Substitutions in a nanobody designed against the flagellar protein FlbD

The target was FlbD from unclassified Candidatus Riflebacteria: MIKLARINGNPFYLNAELIEQIESSPDTVITLHTGKTVMVANSIQQVIHKIVCYKRRIHTHRIRRKKASGTVA

The starting binder was a 119-residue nanobody (VHH): QVQLVESGGGLVQAGGSLRLSCGASGTGVSILRGGWYRQASGKQRELVASIDSYGRTYYADSVKGRFTISRDNAKNTVYLQMNSLKPEDTAVYYCKAVLINEYSLRGYWGQGTQVTVSS

In silico complex, binder last:
Amino acid sequence: MIKLARINGNPFYLNAELIEQIESSPDTVITLHTGKTVMVANSIQQVIHKIVCYKRRIHTHRIRRKKASGTVA
Amino acid sequence: QVQLVESGGGLVQAGGSLRLSCGASGTGVSILRGGWYRQASGKQRELVASIDSYGRTYYADSVKGRFTISRDNAKNTVYLQMNSLKPEDTAVYYCKAVLINEYSLRGYWGQGTQVTVSS
């Protein structure tokens, strides 16, 4: 699940696996595999960033902090 | 430009095998999830197999046990191994993938590759 904001500012959670397309026109519009669309206040880059971070957490691979990870993880 | 390129189709005798490949191209592009569809002459396009971002797979009942979908993230490629092919598998096979890069997320279709299984 990724946390997004509706156009009115209200937060909601979306399963990133449902997302088929993201476009800006001029607001960010998310199209789901069902054809349903959701307009969000987030920028397209913010949504993509959240998807990438979500995917990394699923695979249990995380970017470790460089100073704290003097050992290979 | 972002593209899906299919390969591996052709003519094969019944009982034979083919391996289809679907490569994604484009700067910074990766496959989020993918699948294979087929369309026989005069019929609607049907989902054959899919693989999600977790690696979970789905197969149509008509191909279970004979077809295997897989992916190679390093090569940005989705594969369909088709074994024990039957004349009923004759169709145009289409790759579909949801691709992601720094600026976009979008589903794309390949142009299709013909698979013909002769008896």

The site comprised a target strand (Glu20 to Ile22), the residues just before it (Ala16 to Ile19), and a helical surface running from Ile44 to Arg62. It offered exposed backbone, acidic side chains and several isoleucines. Every structure and outcome described here was computed, and none was measured. Residues are numbered sequentially along each chain, not by an antibody scheme. Each mutant was made from, and compared with, the best design so far, called the incumbent.

The first mutant changed binder arginine 106 to proline in CDR3, where the arginine had rested against target Gln21. Versus the incumbent, it was predicted to be a far weaker binder. No reliable bound arrangement emerged. Proline restricts the backbone and may have distorted the segment whose flanking residues, Leu105 and Gly107, hydrogen-bonded to the target strand.

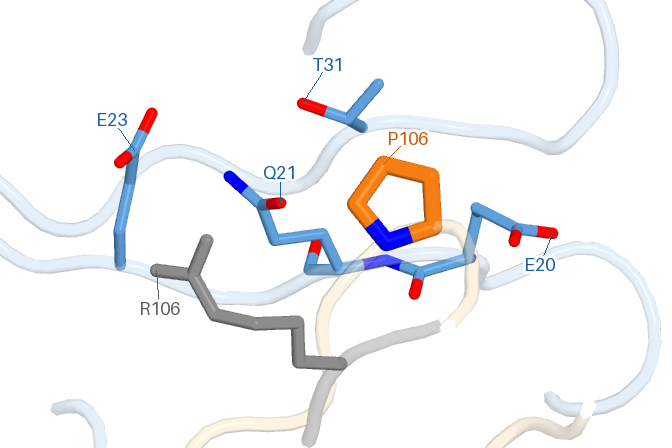
Arginine 106 to proline, overlaid on the earlier pose, with the old side chain gray, the new one orange, and target Glu20, Gln21, Glu23 and Thr31 blue. The close-ups each come from a single predicted structure, whose polar contacts are dashed; the description keeps to bonds found in a majority of the models.

Tyrosine 103 to phenylalanine removed a hydroxyl from a CDR3 residue that only grazed target Ile44, Gln45 and Ile48. Predicted binding remained comparable, and the incumbent was retained. Phenylalanine made the same marginal contacts, although binder Arg106 lost its packing against target Gln21. The hydroxyl apparently contributed little.

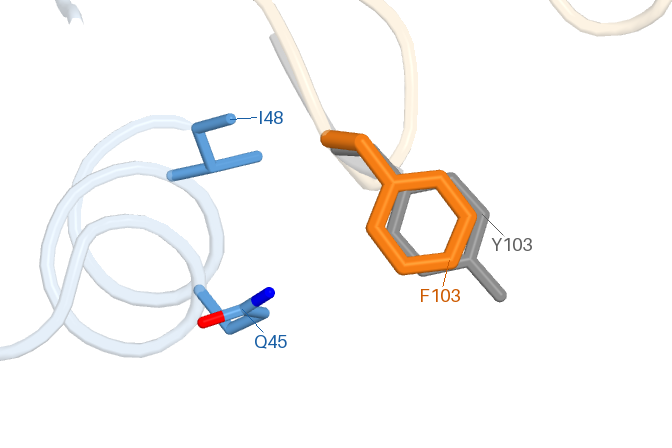
Tyrosine 103 to phenylalanine, with target Gln45 and Ile48.

Glycine 107 to alanine added a methyl group where the CDR3 backbone hydrogen-bonded to that of target Glu20. The substitution was predicted to benefit binding, and this mutant became the incumbent. Ala107 kept the hydrogen bond and also packed against Glu20. The added contact, perhaps with a stiffer backbone, could explain the gain.

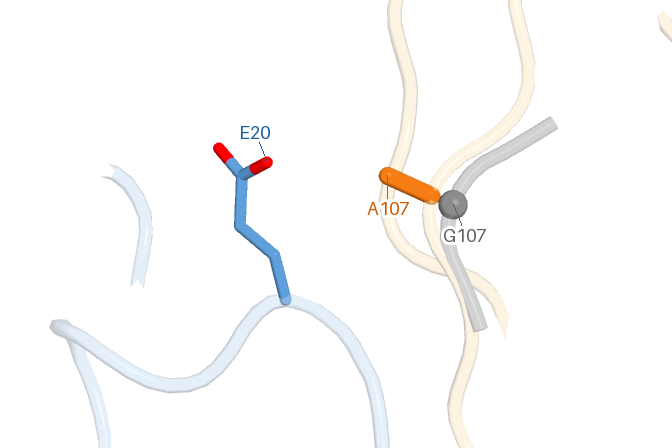
Glycine 107 to alanine, beside target Glu20.

Serine 104 to glycine removed a CDR3 side chain at a position in slight contact with target Ile48. Of the two designs, the better predicted binder was the incumbent. Gly104 lay near target Ile22, Ile44 and Ile48 without engaging any firmly. Extra flexibility next to the strand-pairing segment may have been the cost.

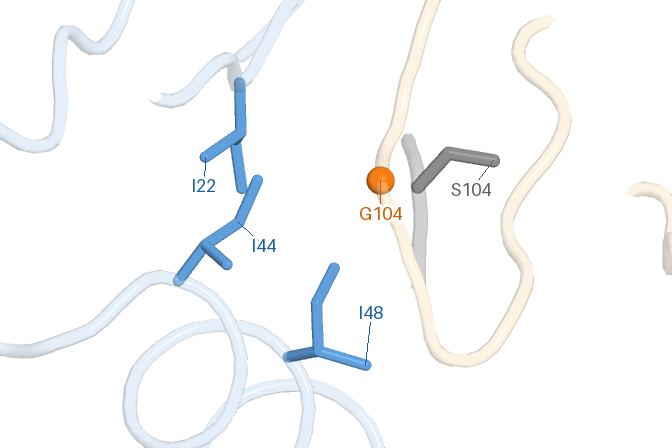
Serine 104 to glycine, with target Ile22, Ile44 and Ile48.

Arginine 33 to leucine replaced a CDR1 residue that packed against target Glu17, formed a salt bridge with it, and hydrogen-bonded to the backbone of Ala16, Glu17 and Ile19. The substitution greatly destabilized the modelled complex, and the mutant could not be placed with confidence. Leucine has neither a charge nor side-chain hydrogen-bond donors, so it presumably could not sustain this polar network.

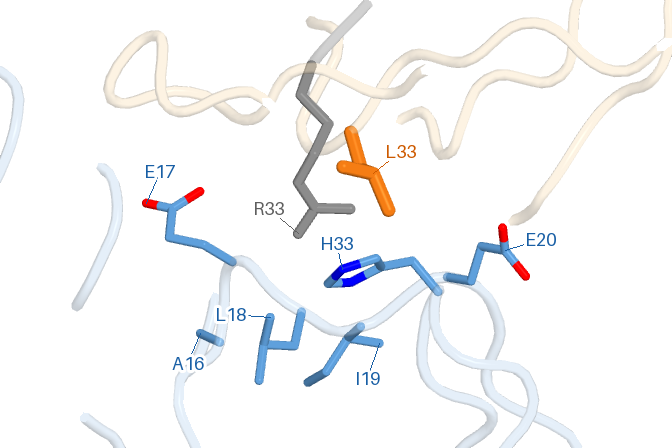
Arginine 33 to leucine, with target Ala16 through Glu20 and His33.

Leucine 32 to glutamine in CDR1 was combined with serine 104 to tyrosine in CDR3. The leucine had packed against target Ile51 and Lys55, while the serine brushed Ile48. Against the incumbent, this mutant was expected to be the weaker binder. Gln32 kept only faint contact with Ile51 and Lys55, Tyr104 skimmed target Ile22, Ile44 and Ile48, and binder Tyr54 lost a backbone hydrogen bond to target Arg62. Reduced nonpolar packing at position 32 was a plausible cause, but the two substitutions were not separated.

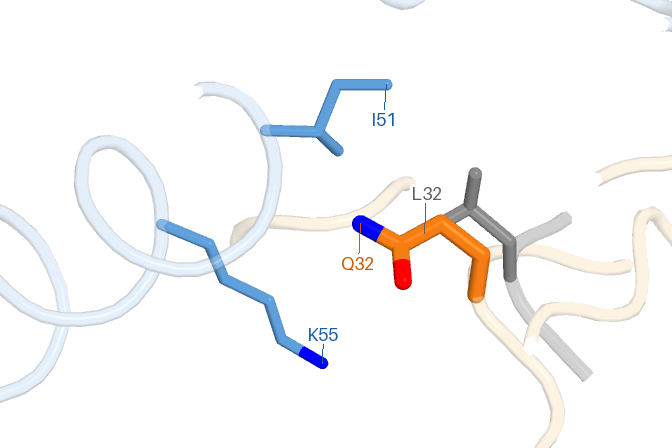
Leucine 32 to glutamine, beside target Ile51 and Lys55.

Another mutant altered all three CDRs, with leucine 32 to serine, tyrosine 54 to valine and isoleucine 100 to valine. Leu32 had leaned on target Ile51 and Lys55, and Ile100 on target Ile48. Binder Tyr54 had packed against target Glu17, Tyr54 and Ile58, hydrogen-bonding to that tyrosine and, through its backbone, to target Arg62. Predicted binding deteriorated sharply, and no dependable complex was obtained. Shrinking three contacting side chains together probably removed too much of the interface.

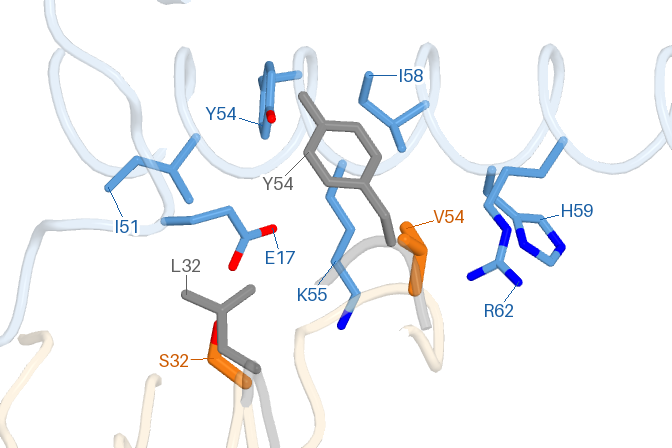
Tyrosine 54 to valine and leucine 32 to serine, with target Glu17, Ile51, Tyr54, Lys55, Ile58 and Arg62.

Serine 53 to tyrosine in CDR2 came with glutamate 102 to methionine in CDR3. The serine had hydrogen-bonded to target Glu17 through both backbone and side chain, whereas the glutamate lay at the fringe of target Gln45 and Ile48. The pair was predicted to be highly detrimental, leaving the binding mode unresolved. A bulky ring may not have fitted beside Glu17, though a contribution from the methionine could not be excluded.

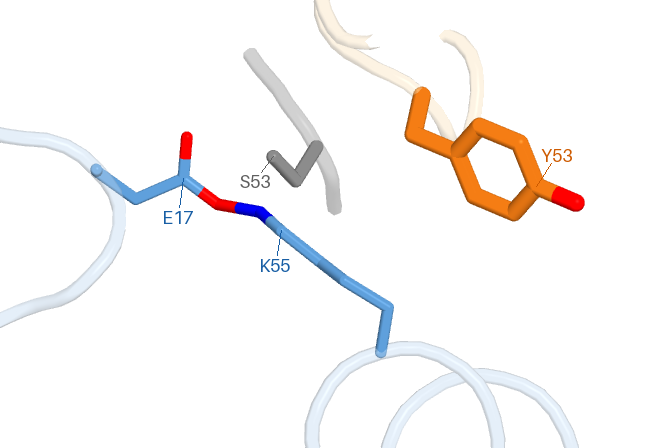
Serine 53 to tyrosine, with target Glu17 and Lys55.

Arginine 56 to asparagine in CDR2 was paired with serine 104 to methionine in CDR3. The arginine had no persistent target contact, and the serine only grazed target Ile48. Between mutant and incumbent, the predictions favored the mutant, and both substitutions were carried forward. Asn56 likewise had no stable partner, and Met104 remained marginal at Ile48. The contacts did not explain the gain or show which substitution produced it.

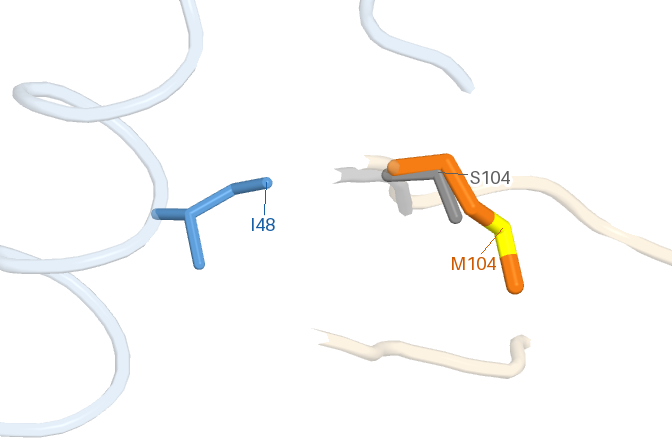
Serine 104 to methionine, near target Ile48.

Leucine 105 to proline changed a CDR3 residue that nestled against target Ile19, Glu20 and Ile22 and shared a backbone hydrogen bond with Ile22. The computed complex was strongly destabilized, with no well-defined binding arrangement. Proline lacks both the amide hydrogen and the reach of leucine, so it probably disrupted strand pairing and packing together.

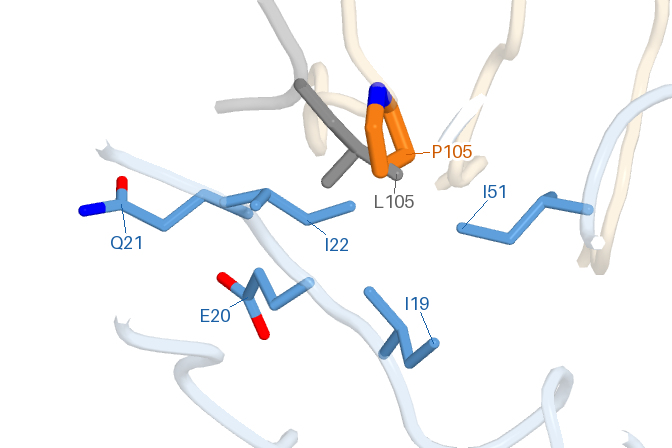
Leucine 105 to proline, with target Ile19 through Ile22 and Ile51.

Leucine 32 to isoleucine in CDR1 accompanied lysine 96 to histidine at the base of CDR3. In this incumbent the leucine only brushed target Ile51 and Lys55, while the lysine formed a salt bridge with target Glu20. The mutant was predicted to be much the weaker binder. Ile32 packed against Lys55, but His96 scarcely reached Glu20. Because histidine is shorter and mostly uncharged, the lost salt bridge seemed the likelier cause, although neither substitution was tested alone.

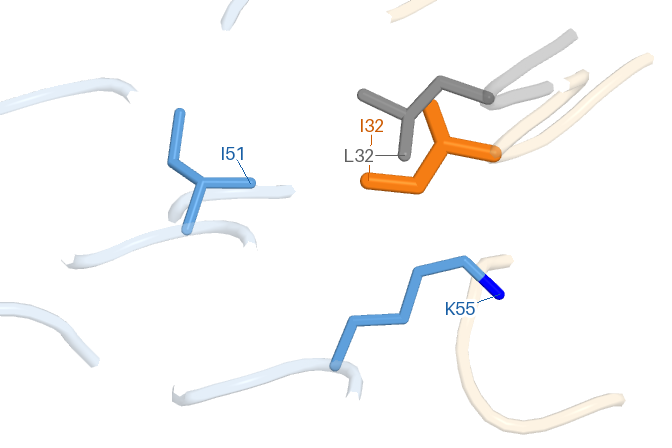
Leucine 32 to isoleucine, beside target Ile51 and Lys55.

Glycine 34 to alanine in CDR1, tyrosine 58 to serine in CDR2 and glutamate 102 to lysine in CDR3 were introduced together. The first two positions had no consistent target contact, and the glutamate skimmed target Gln45 and Ile48. Predicted binding improved, and the triple mutant became the incumbent. Contacts at the three positions were unchanged, but binder Leu32 now packed against target Lys55. An indirect effect on loop shape or overall charge was possible, and no single substitution could be credited.

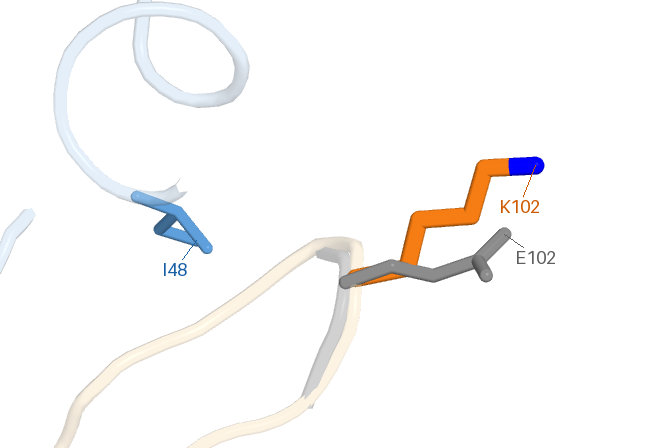
Glutamate 102 to lysine, near target Ile48.

Asparagine 101 to glycine trimmed a CDR3 residue in light contact with target Ile48. Relative to the incumbent, it was computed to be beneficial and was adopted. Gly101 remained peripheral, but binder Tyr103 gained packing against target Gln45. Glycine tolerates unusual backbone angles and may have let the loop settle against the helix.

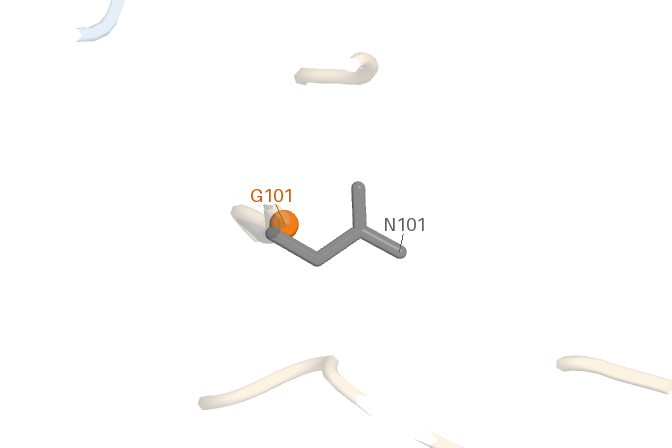
Asparagine 101 to glycine, with no target residue close enough to be drawn.

Leucine 32 to valine, glycine 55 to tryptophan and leucine 105 to valine changed one residue in each CDR. Leu32 had rested on target Lys55, Gly55 had grazed target Arg62, and Leu105 had engaged target Ile19, Glu20 and Ile22. Of the two designs, the incumbent was by far the better predicted binder. The mutant found no convincing position on the target. The shorter valines may have lost packing, or the tryptophan may have crowded the helix.

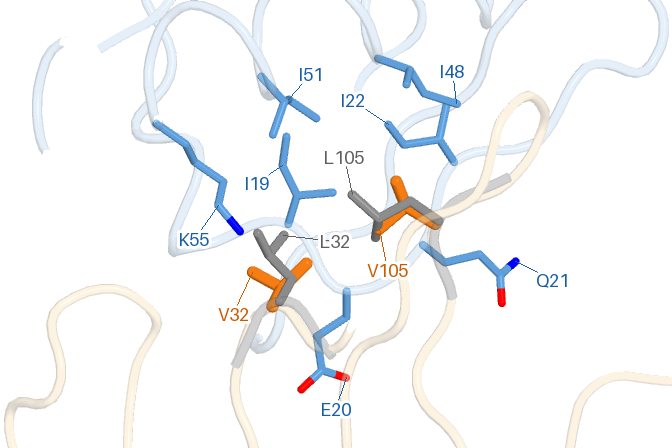
Leucines 105 and 32 to valine, with target Ile19 through Ile22, Ile48, Ile51 and Lys55.

Leucine 105 to isoleucine moved the branch point of the binder side chain lying against target Ile19, Glu20 and Ile22. This markedly destabilized the modelled complex. Ile105 kept the backbone hydrogen bond to Ile22 and the packing with Ile19 and Ile22, but exchanged Glu20 for target Ile48, while binder Val98 picked up contact with Glu20. These modest shifts did not readily explain so large a loss, although branching next to the backbone may have suited the site poorly.

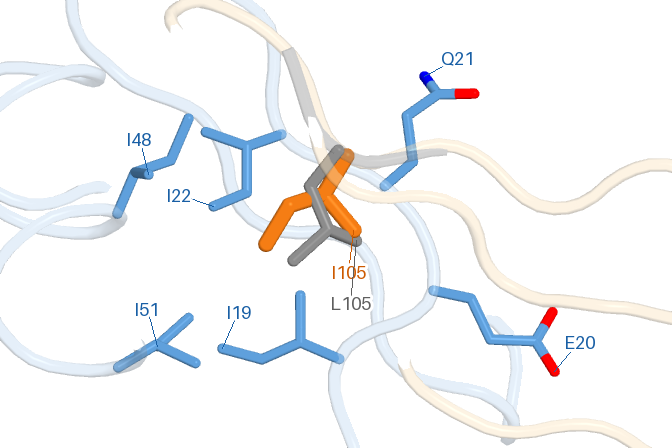
Leucine 105 to isoleucine, with target Ile19 through Ile22, Ile48 and Ile51.

Serine 53 to glycine altered the CDR2 residue whose hydroxyl and backbone both hydrogen-bonded to target Glu17. Versus the incumbent, the mutant was predicted to bind more weakly. Only the backbone bond survived, suggesting that the hydroxyl was a useful partner for the carboxylate.

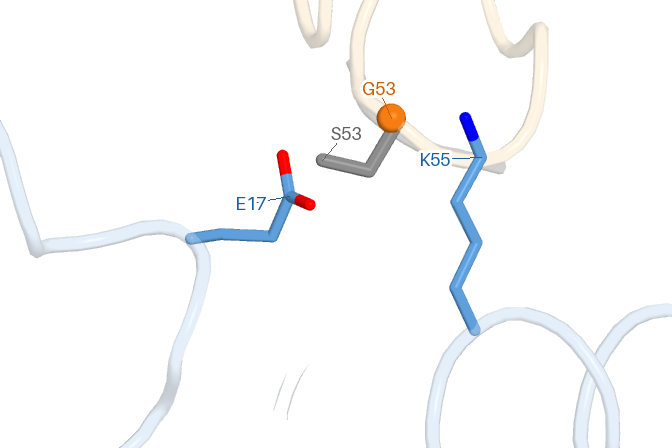
Serine 53 to glycine, with target Glu17 and Lys55.

Alanine 107 to methionine lengthened the CDR3 residue that packed against target Glu20 and paired with its backbone. Modelled binding remained comparable, so alanine was retained. Met107 preserved both interactions, and binder Val98 gained contact with Glu20. The position apparently had room for a longer side chain but needed no more than a methyl group.

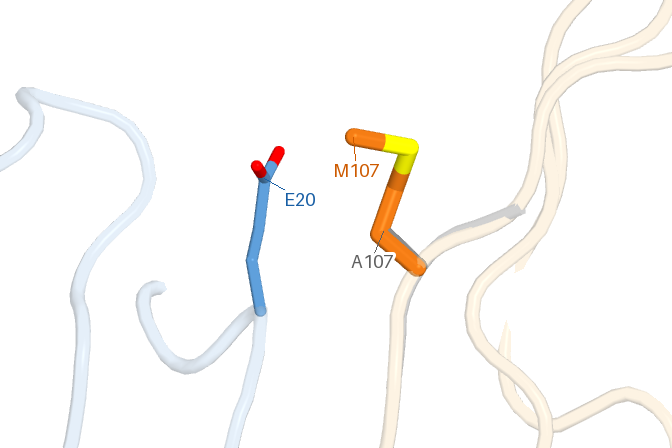
Alanine 107 to methionine, beside target Glu20.

Leucine 105 to histidine placed a polar ring where the binder had packed against target Ile19, Glu20 and Ile22. The substitution was predicted to be severely detrimental, and no trustworthy complex resulted. Histidine probably matched the target isoleucines poorly. Together with the other mutants at this position, it suggested that both the shape and the hydrophobicity of leucine mattered.

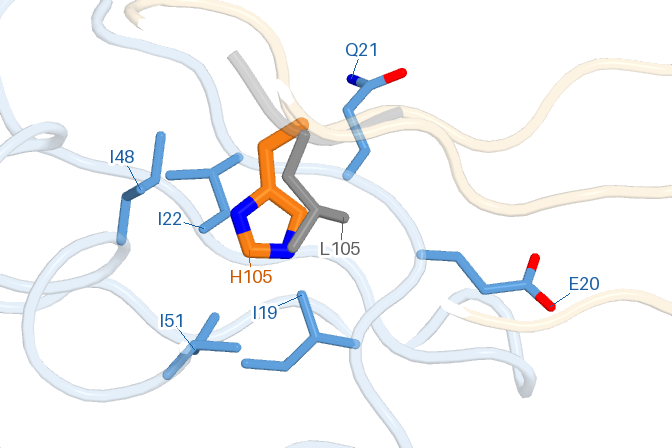
Leucine 105 to histidine, overlaid on the earlier pose, with target Ile19 through Ile22, Ile48 and Ile51.

The best design overall was the incumbent established by asparagine 101 to glycine, which differed from the start in carrying Ala34, Asn56, Ser58, Gly101, Lys102, Met104 and Ala107. It was predicted to bind far better than the starting nanobody, and its interface was modelled with confidence.

Its sequence was: QVQLVESGGGLVQAGGSLRLSCGASGTGVSILRAGWYRQASGKQRELVASIDSYGNTSYADSVKGRFTISRDNAKNTVYLQMNSLKPEDTAVYYCKAVLIGKYMLRAYWGQGTQVTVSS

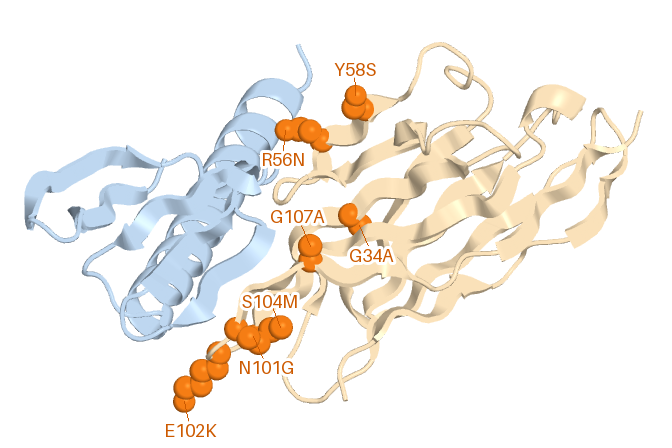
The whole final complex, with the target pale blue, the binder pale orange, and side chains that differ from the start as orange spheres.

The predictions favored a binder whose CDR3 paired with the target strand, using leucine at 105 against target Ile19, Glu20 and Ile22, arginine at 106 against target Gln21, and alanine or methionine rather than glycine at 107. They also favored positive charges and hydrogen-bond donors facing the target glutamates, with binder Arg33 and Ser53 at Glu17 and, on less direct evidence, binder Lys96 at Glu20. Nonpolar and aromatic binder residues (Leu32, Tyr54, Ile100 and Tyr103) covered the helical surface, although the first three were varied only in combinations. Glycine was preferred at binder position 101, but not at 53 or 104. The predictions argued against proline in the strand-pairing segment, any tested replacement of Leu105 (even isoleucine), loss of the polar partners of Glu17 and Glu20, and shrinking several helix-facing side chains at once.